# Side-chain changes in a minibinder against ribonuclease P protein component 3

The binder covers a patch of helices and loops on ribonuclease P protein component 3 from Archaeoglobales. This surface is rich in lysines, interspersed with acidic residues, tyrosines and leucines. The 63-residue binder meets it with two helices and their connecting loop. All structures and outcomes here come from computation, not from measurement.

Target sequence: MDFKMDFKSIKPDLLRFKPKREELELMGFDSCLFLTKEFDEDSALDFAFPAYFIECDDTNSLKKELRKASKSWIVAVKSNNVSVIREAISRKKVDLIVDSFHVMDYISLKLCAEKNVAVEIPMYRFIHSRGYRRARLIESMINVIKIAKKHSTNLVLSSGAGEFCEMRHIKQLKTFFTYFGADFSRSLENLRAVIRRYYDSEYLLDGLEIVSC

Starting binder, the initial running best: MTKEERKQKEIKKLQKKIAANVKILKRLAAKGKLKLGSPEMAERKEAHREAAIAAYKIRKLRQ

Modelled complex:
Amino acid sequence: MDFKMDFKSIKPDLLRFKPKREELELMGFDSCLFLTKEFDEDSALDFAFPAYFIECDDTNSLKKELRKASKSWIVAVKSNNVSVIREAISRKKVDLIVDSFHVMDYISLKLCAEKNVAVEIPMYRFIHSRGYRRARLIESMINVIKIAKKHSTNLVLSSGAGEFCEMRHIKQLKTFFTYFGADFSRSLENLRAVIRRYYDSEYLLDGLEIVSC
Amino acid sequence: MTKEERKQKEIKKLQKKIAANVKILKRLAAKGKLKLGSPEMAERKEAHREAAIAAYKIRKLRQ
Repeated sequence: MDFKMDFKSIKPDLLRFKPKREELELMGFDSCLFLTKEFDEDSALDFAFPAYFIECDDTNSLKKELRKASKSWIVAVKSNNVSVIREAISRKKVDLIVDSFHVMDYISLKLCAEKNVAVEIPMYRFIHSRGYRRARLIESMINVIKIAKKHSTNLVLSSGAGEFCEMRHIKQLKTFFTYFGADFSRSLENLRAVIRRYYDSEYLLDGLEIVSC
Repeated sequence: MTKEERKQKEIKKLQKKIAANVKILKRLAAKGKLKLGSPEMAERKEAHREAAIAAYKIRKLRQ
């Protein structure tokens, strides 16, 4: 796929389904990373890029799933088990920890920063929650944002939508996450970097490309 | 060796690691579009990761 748009300026979302182009455009995005358990790089479109999705709650299952992944793939891990999350962060293949912010602790968030592993906070979690459960999720998010600022953990602030009706406009994501103290512009940079490492042939390093030229 | 001298020695070591990985990235970029799933794509991903980790460590040492 010949993606001639400037990768440096893409505005992606992180999704759980492969969208139509018009669905992204209606929500103010030009691209996405989408999570799939059946990774096929031929399924990439010039606006929708696959990532291999692993969801497991024990380290043996994690190791088994990681052996299936090519070393070149974008790999995302979700777990309810902090030990699995820490093991995943330490693995060279893992690029993102997704939809696990409410389980992650100070140690796991610091490890993500050290190992260049991005951490997703998906808005859909808050859309599907109410009352005390929602309050706890908000408290977790505020804590993650605080720790990520301290250690420069790469946050990805996404809709996390599993279908079009769960998507929110990019301006709504920005307003929501900015209200809680997150840097949405930095989030776009972080997700952009993940996509560019695999799909942008001219990508070197964020911040070092200019010096190298 | 003083604490500051150890820090500067470590920074220099990390800078060399970044330079080595940037050299790998430039070599791979000169090949044009790499085939998805190829050994070259895996080498590129590893070079990005190692350079980013080294850059992070330098930033922490300078704080």

## 1. E46D

Binder E46, in helix 2, forms a salt bridge with target K92. Shortened to aspartate, it gives a mutant that ranks level with the running best and is not kept. The bridge persists, suggesting that either acidic side chain can reach the lysine.

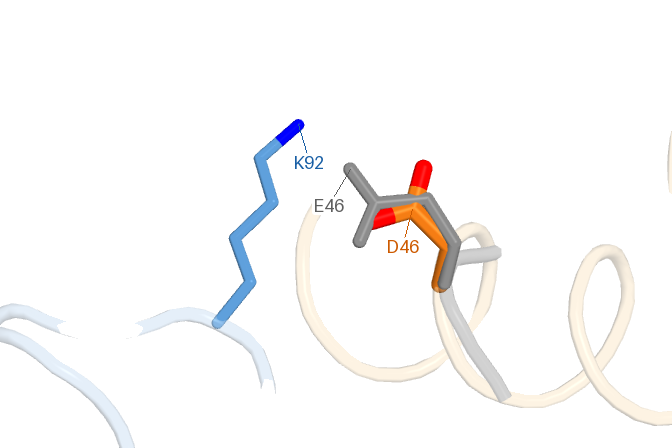
E46D beside target K92, with the old side chain gray, the new one orange and target residues blue. Throughout, dashed lines are the polar contacts of just the one model drawn; a bond that most other predictions lack is treated as absent in the text.

## 2. K33A and A42E

Binder loop residue K33 hydrogen-bonds to the backbone of target M1, while A42 in helix 2 rests against target K71 and S72. The mutant ranks lower. A33 only grazes target D2, and E42 keeps the same neighbours without forming a salt bridge. Either the lost bond or the added bulk could be responsible.

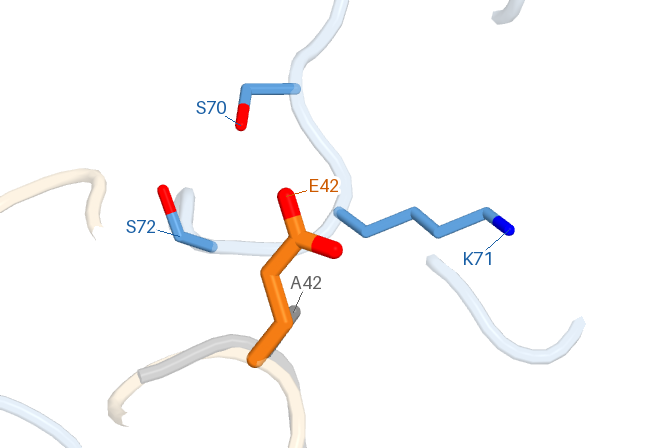
A42E with target S70, K71 and S72.

## 3. A42Y

Here the alanine against target K71 and S72 is changed alone, to tyrosine. The result is a predicted loss. The ring finds no new partners, so this position may suit a small side chain, consistent with the glutamate mutant.

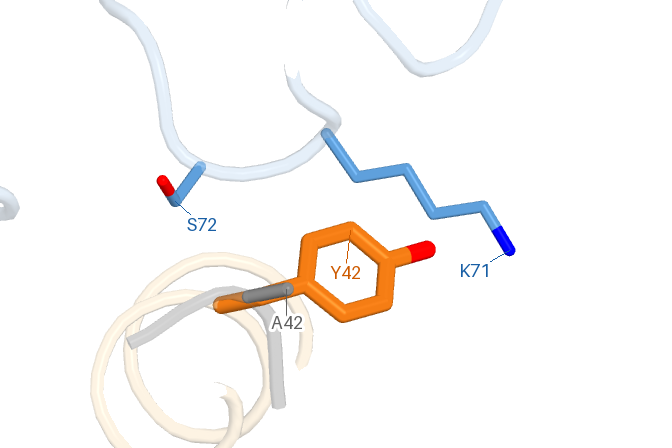
A42Y with target K71 and S72.

## 4. I53E

Glutamate replaces binder I53, which lies against target K115 from helix 2. This mutant scores below the running best. E53 still touches the lysine but forms no salt bridge; a nonpolar residue probably suits the lysine's hydrocarbon stem better.

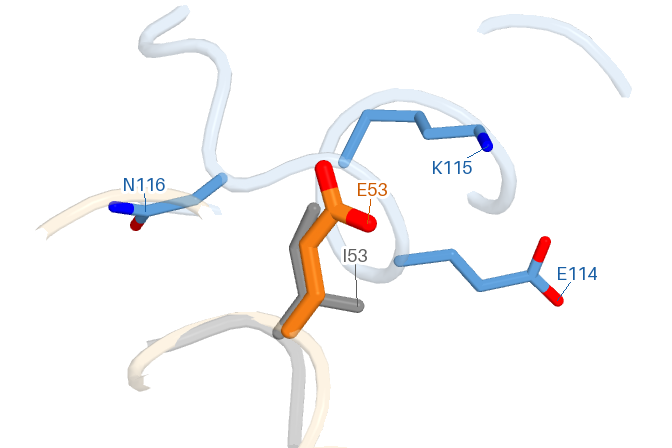
I53E with target E114, K115 and N116.

## 5. L25P and I53Y

Binder L25 in helix 1 contacts target L204, and binder I53 contacts target K115. Changing both brings a large predicted loss. P25 retains its partner, whereas Y53 switches to target E114, and binder Y56 loses its hydrogen bond to the target H151 backbone. Proline may disrupt helix 1, although neither change is tested alone.

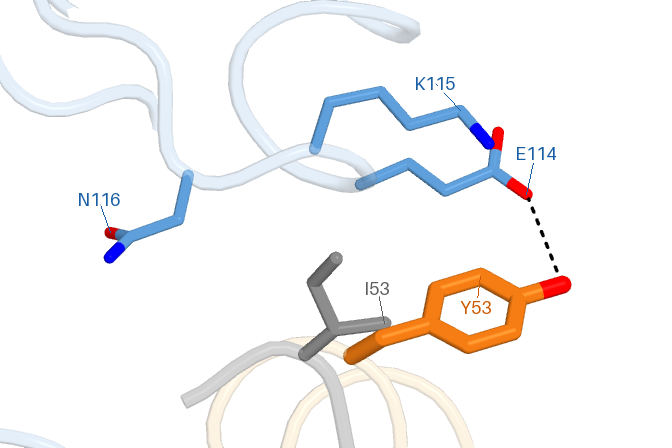
I53Y with target E114, K115 and N116.

## 6. L36F

Binder loop residue L36, nestled against target E41 and Y198, becomes phenylalanine. The ranking is essentially unchanged, and leucine stays. The ring touches the same residues, so its extra bulk appears tolerated but unrewarded.

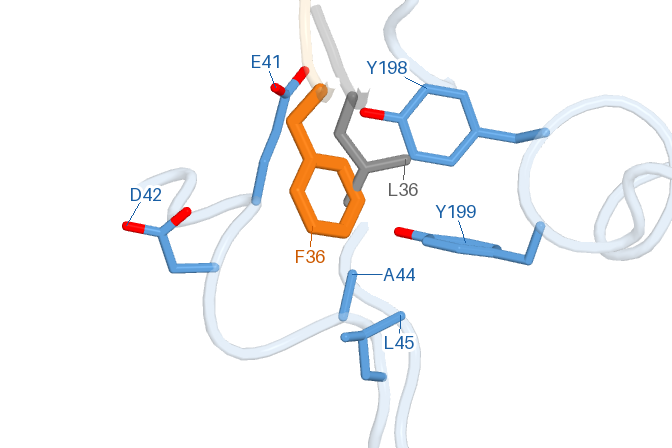
L36F with target E41, Y198, Y199 and nearby residues.

## 7. K33P and R49N

Binder K33 bonds to the target M1 backbone, while R49 in helix 2 leans on target K92, near the like charge of target K115. The mutant ranks higher and becomes the running best. P33 sits against target M1 and D2, and N49 hydrogen-bonds to target N116 and R197. Trading charge repulsion for hydrogen bonds plausibly helps, and proline may steady the loop, but their contributions cannot be separated.

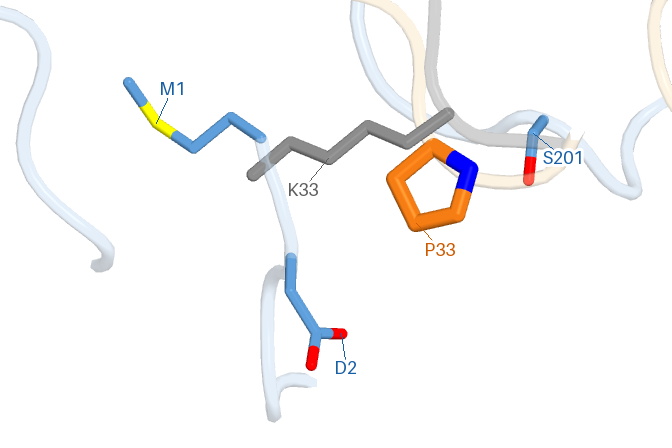
K33P with target M1, D2 and S201.

## 8. G37N

In the new running best, binder loop residue G37 hydrogen-bonds through its backbone to target S72. Asparagine here is predicted to diminish binding. It bonds to target W73 instead, and binder M41 loses touch with target Y199. The loop may depend on glycine's small size or backbone freedom.

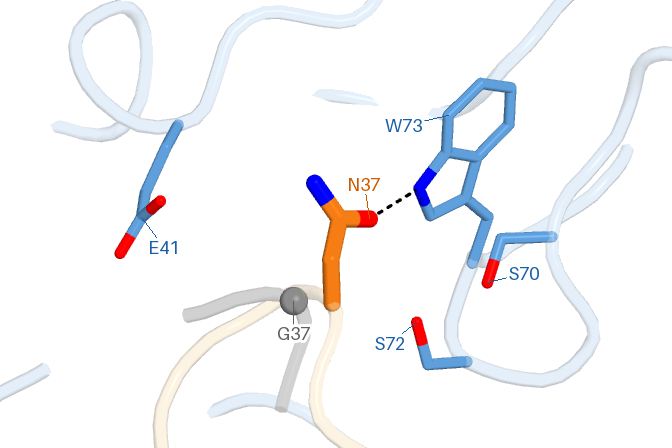
G37N with target E41, S70, S72 and W73.

## 9. L25V and G37T

Beta-branched residues replace binder L25, which touches target L204, and G37, which bonds to target S72. The mutant scores far below the running best. V25 keeps its contact, but T37 has no stable partner, and binder L36 and M41 both lose packing. A disturbed loop would fit the G37N result, though valine may also contribute.

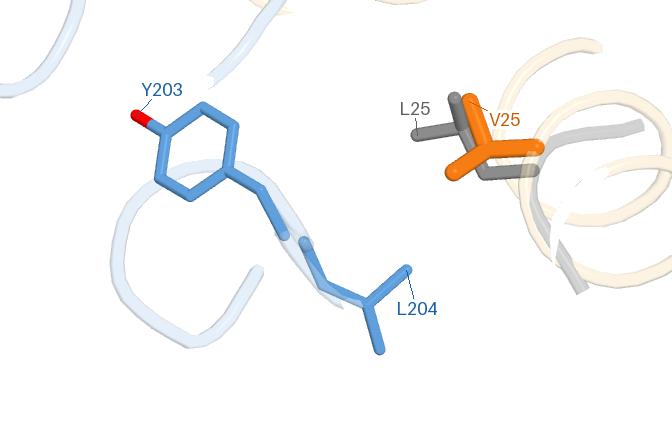
L25V with target Y203 and L204.

## 10. A51R

Binder A51 in helix 2 only brushes target L205. With arginine there, the design ranks lower. R51 gains a salt bridge to target E209 and hydrogen bonds to the target L204 and L205 backbone, yet binder G37 and M41 lose contact with target S72 and Y199, respectively. Accommodating the long side chain may cost more elsewhere than it earns locally.

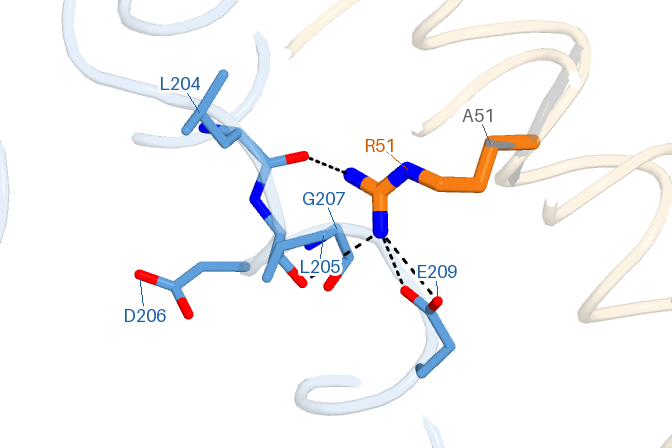
A51R with target L204, L205, E209 and nearby residues.

## 11. K35R and R44K

Binder loop residue K35 scarcely reaches target M1, while R44 in helix 2 bonds to the target R197 and Y198 backbone and touches target S201. Exchanging these basic residues yields a predicted loss. R35 has no lasting contact, K44 bonds to the target backbone at R196, R197 and D200, and the binder shifts position. Preserving charge seems insufficient, but neither change is isolated.

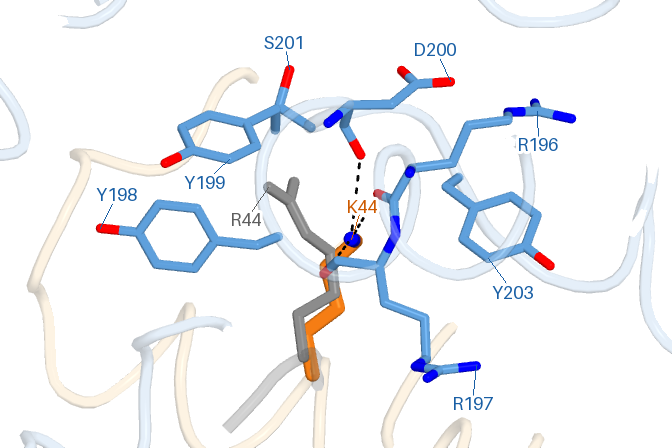
R44K with target R196, R197, D200, Y203 and nearby residues.

## 12. L36F and H48R

Binder L36 now touches target M1, E41 and Y199. Binder H48, in helix 2, fits against target R197, Y203 and L204, bonding to the backbone of the latter two. The double mutant scores below the running best. F36 adds target F3 and Y198, while R48 finds other backbone partners but leaves target L204. Since L36F was neutral in the starting design, H48R is the likelier cause.

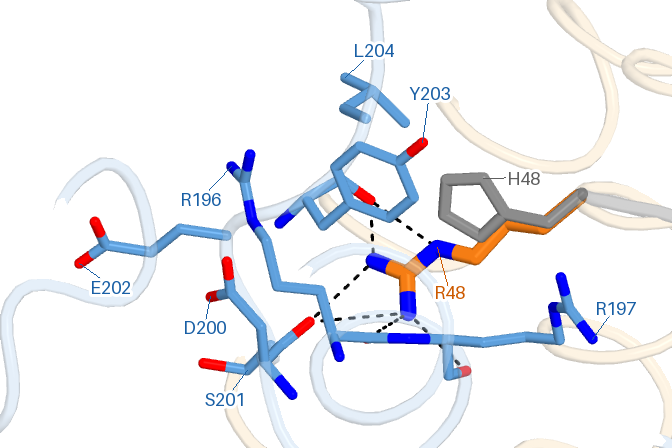
H48R with target R197, Y203, L204 and nearby residues.

## 13. H48Y

Tyrosine replaces the same histidine, which bonds to the target Y203 and L204 backbone. A large predicted loss follows. Y48 lies against target R197, Y203, L205 and L208 without those hydrogen bonds. Together with the arginine mutant, this suggests that the site favors histidine's compact shape and bonding geometry.

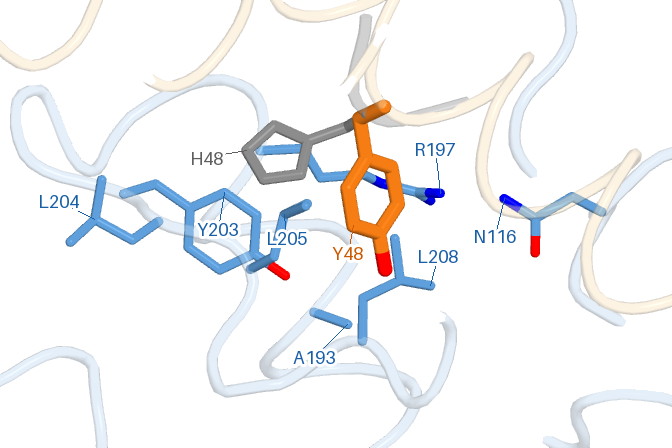
H48Y with target R197, Y203, L204, L205, L208 and nearby residues.

## 14. K45Q

Binder K45 in helix 2 forms a salt bridge with target D95, hydrogen-bonds to target Y198 and the target K92 backbone, and runs alongside target R197 and Y198. Glutamine is predicted to diminish binding sharply. Q45 keeps the R197 and Y198 contacts and bonds to the target K71 backbone, but the bridge disappears. The binder also shifts, and its E46 parts from target K92. The lysine's charge and reach probably anchor the helix.

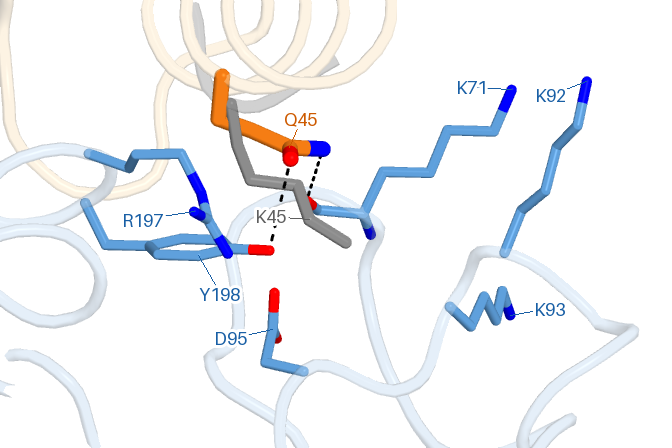
K45Q with target K71, K92, K93, D95, R197 and Y198.

## 15. N49Q

Binder N49, hydrogen-bonded to target N116 and R197, is lengthened to glutamine. The mutant scores on a par with the running best, so asparagine remains. Q49 keeps both partners and adds some packing, suggesting that either amide serves.

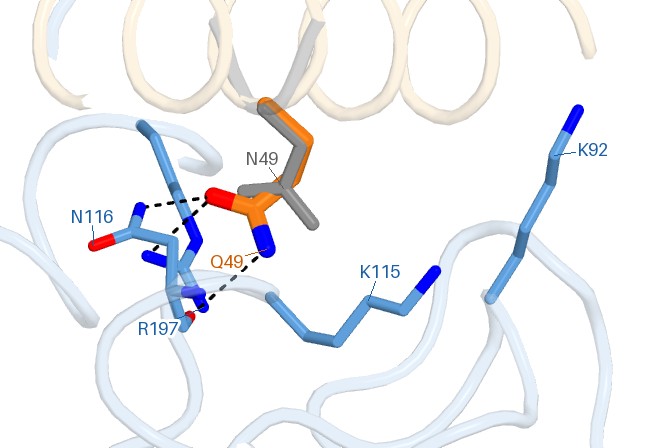
N49Q with target K92, K115, N116 and R197.

## 16. L34V

The backbone of binder loop residue L34 hydrogen-bonds to that of target M1. Valine gives a predicted gain and is carried into the running best. The bond is unchanged, while binder L36 now also reaches target F3. A subtle repositioning of the loop is possible, but valine's own contacts do not explain the gain.

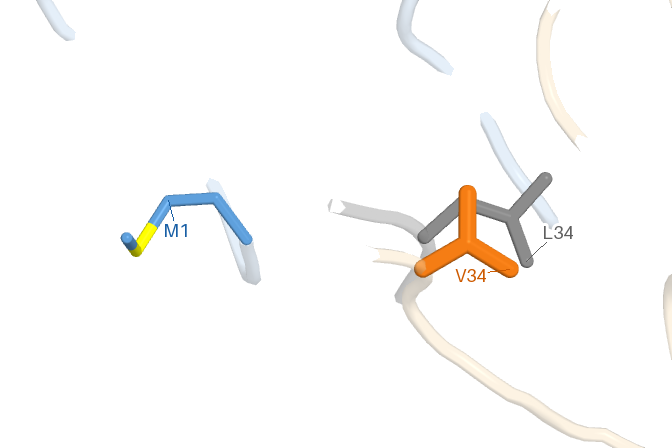
L34V with target M1.

## 17. G37D and M41F

Binder G37 now only skims target E41 and S72, and M41 in helix 2 rests on target Y198 and Y199. The mutant ranks far lower. D37 bonds to target S70 but brings negative charge near target E41, while F41 trades target Y198 for S72. Repulsion may compound the loss of glycine, although the phenylalanine's share is unknown.

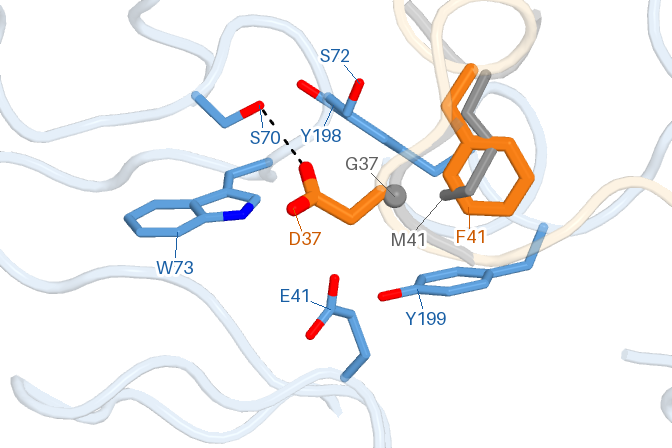
M41F and G37D with target E41, S70, S72, W73, Y198 and Y199.

## 18. K60E

Binder K60, late in helix 2, makes only glancing contact with target K150 and H151. Reversing its charge leaves the ranking about the same, and the change is not kept. E60 forms a salt bridge with target K110 but sits near target E114, so attraction and repulsion may cancel.

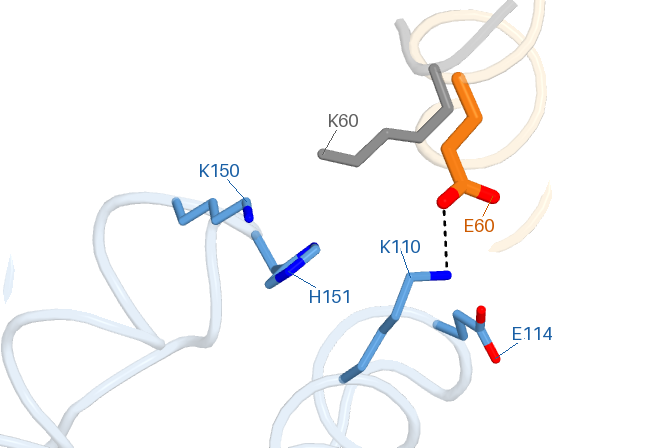
K60E with target K110, E114, K150 and H151.

## The best design and what the predictions favor

The overall best carries K33P, L34V and R49N. It ranks far above the start, and its interface is predicted with confidence.

Final binder: MTKEERKQKEIKKLQKKIAANVKILKRLAAKGPVKLGSPEMAERKEAHNEAAIAAYKIRKLRQ

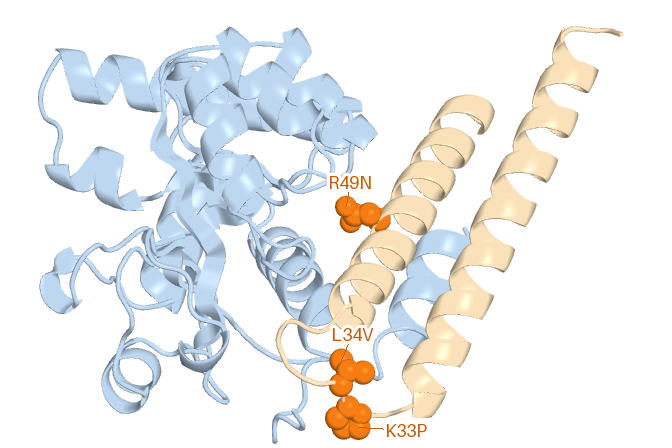
The final complex, with the target pale blue, the binder pale orange and side chains that differ from the start as orange spheres.

The predictions favor an interface built on binder helix 2. Its clearest requirements are a lysine at 45 to pair with target D95 and a histidine at 48 to bond to the target backbone at Y203. They also favor a small residue at binder position 42, a nonpolar one at 53 against target K115, and alanine over arginine at 51. Either acid serves at 46 and either neutral amide at 49. Binder L25, M41 and R44 are reasonable to retain, though each is changed only alongside another residue.

In the binder loop, the predictions favor valine at 34 and glycine at 37, with a hydrophobic residue at 36. Proline at 33 is supported only jointly with asparagine at 49. The changes to avoid are neutralizing K45, enlarging H48 or A42, adding a side chain at 37 and, probably, placing proline within helix 1. New contacts alone are a poor guide, because several mutants gain them while losing others and rank lower.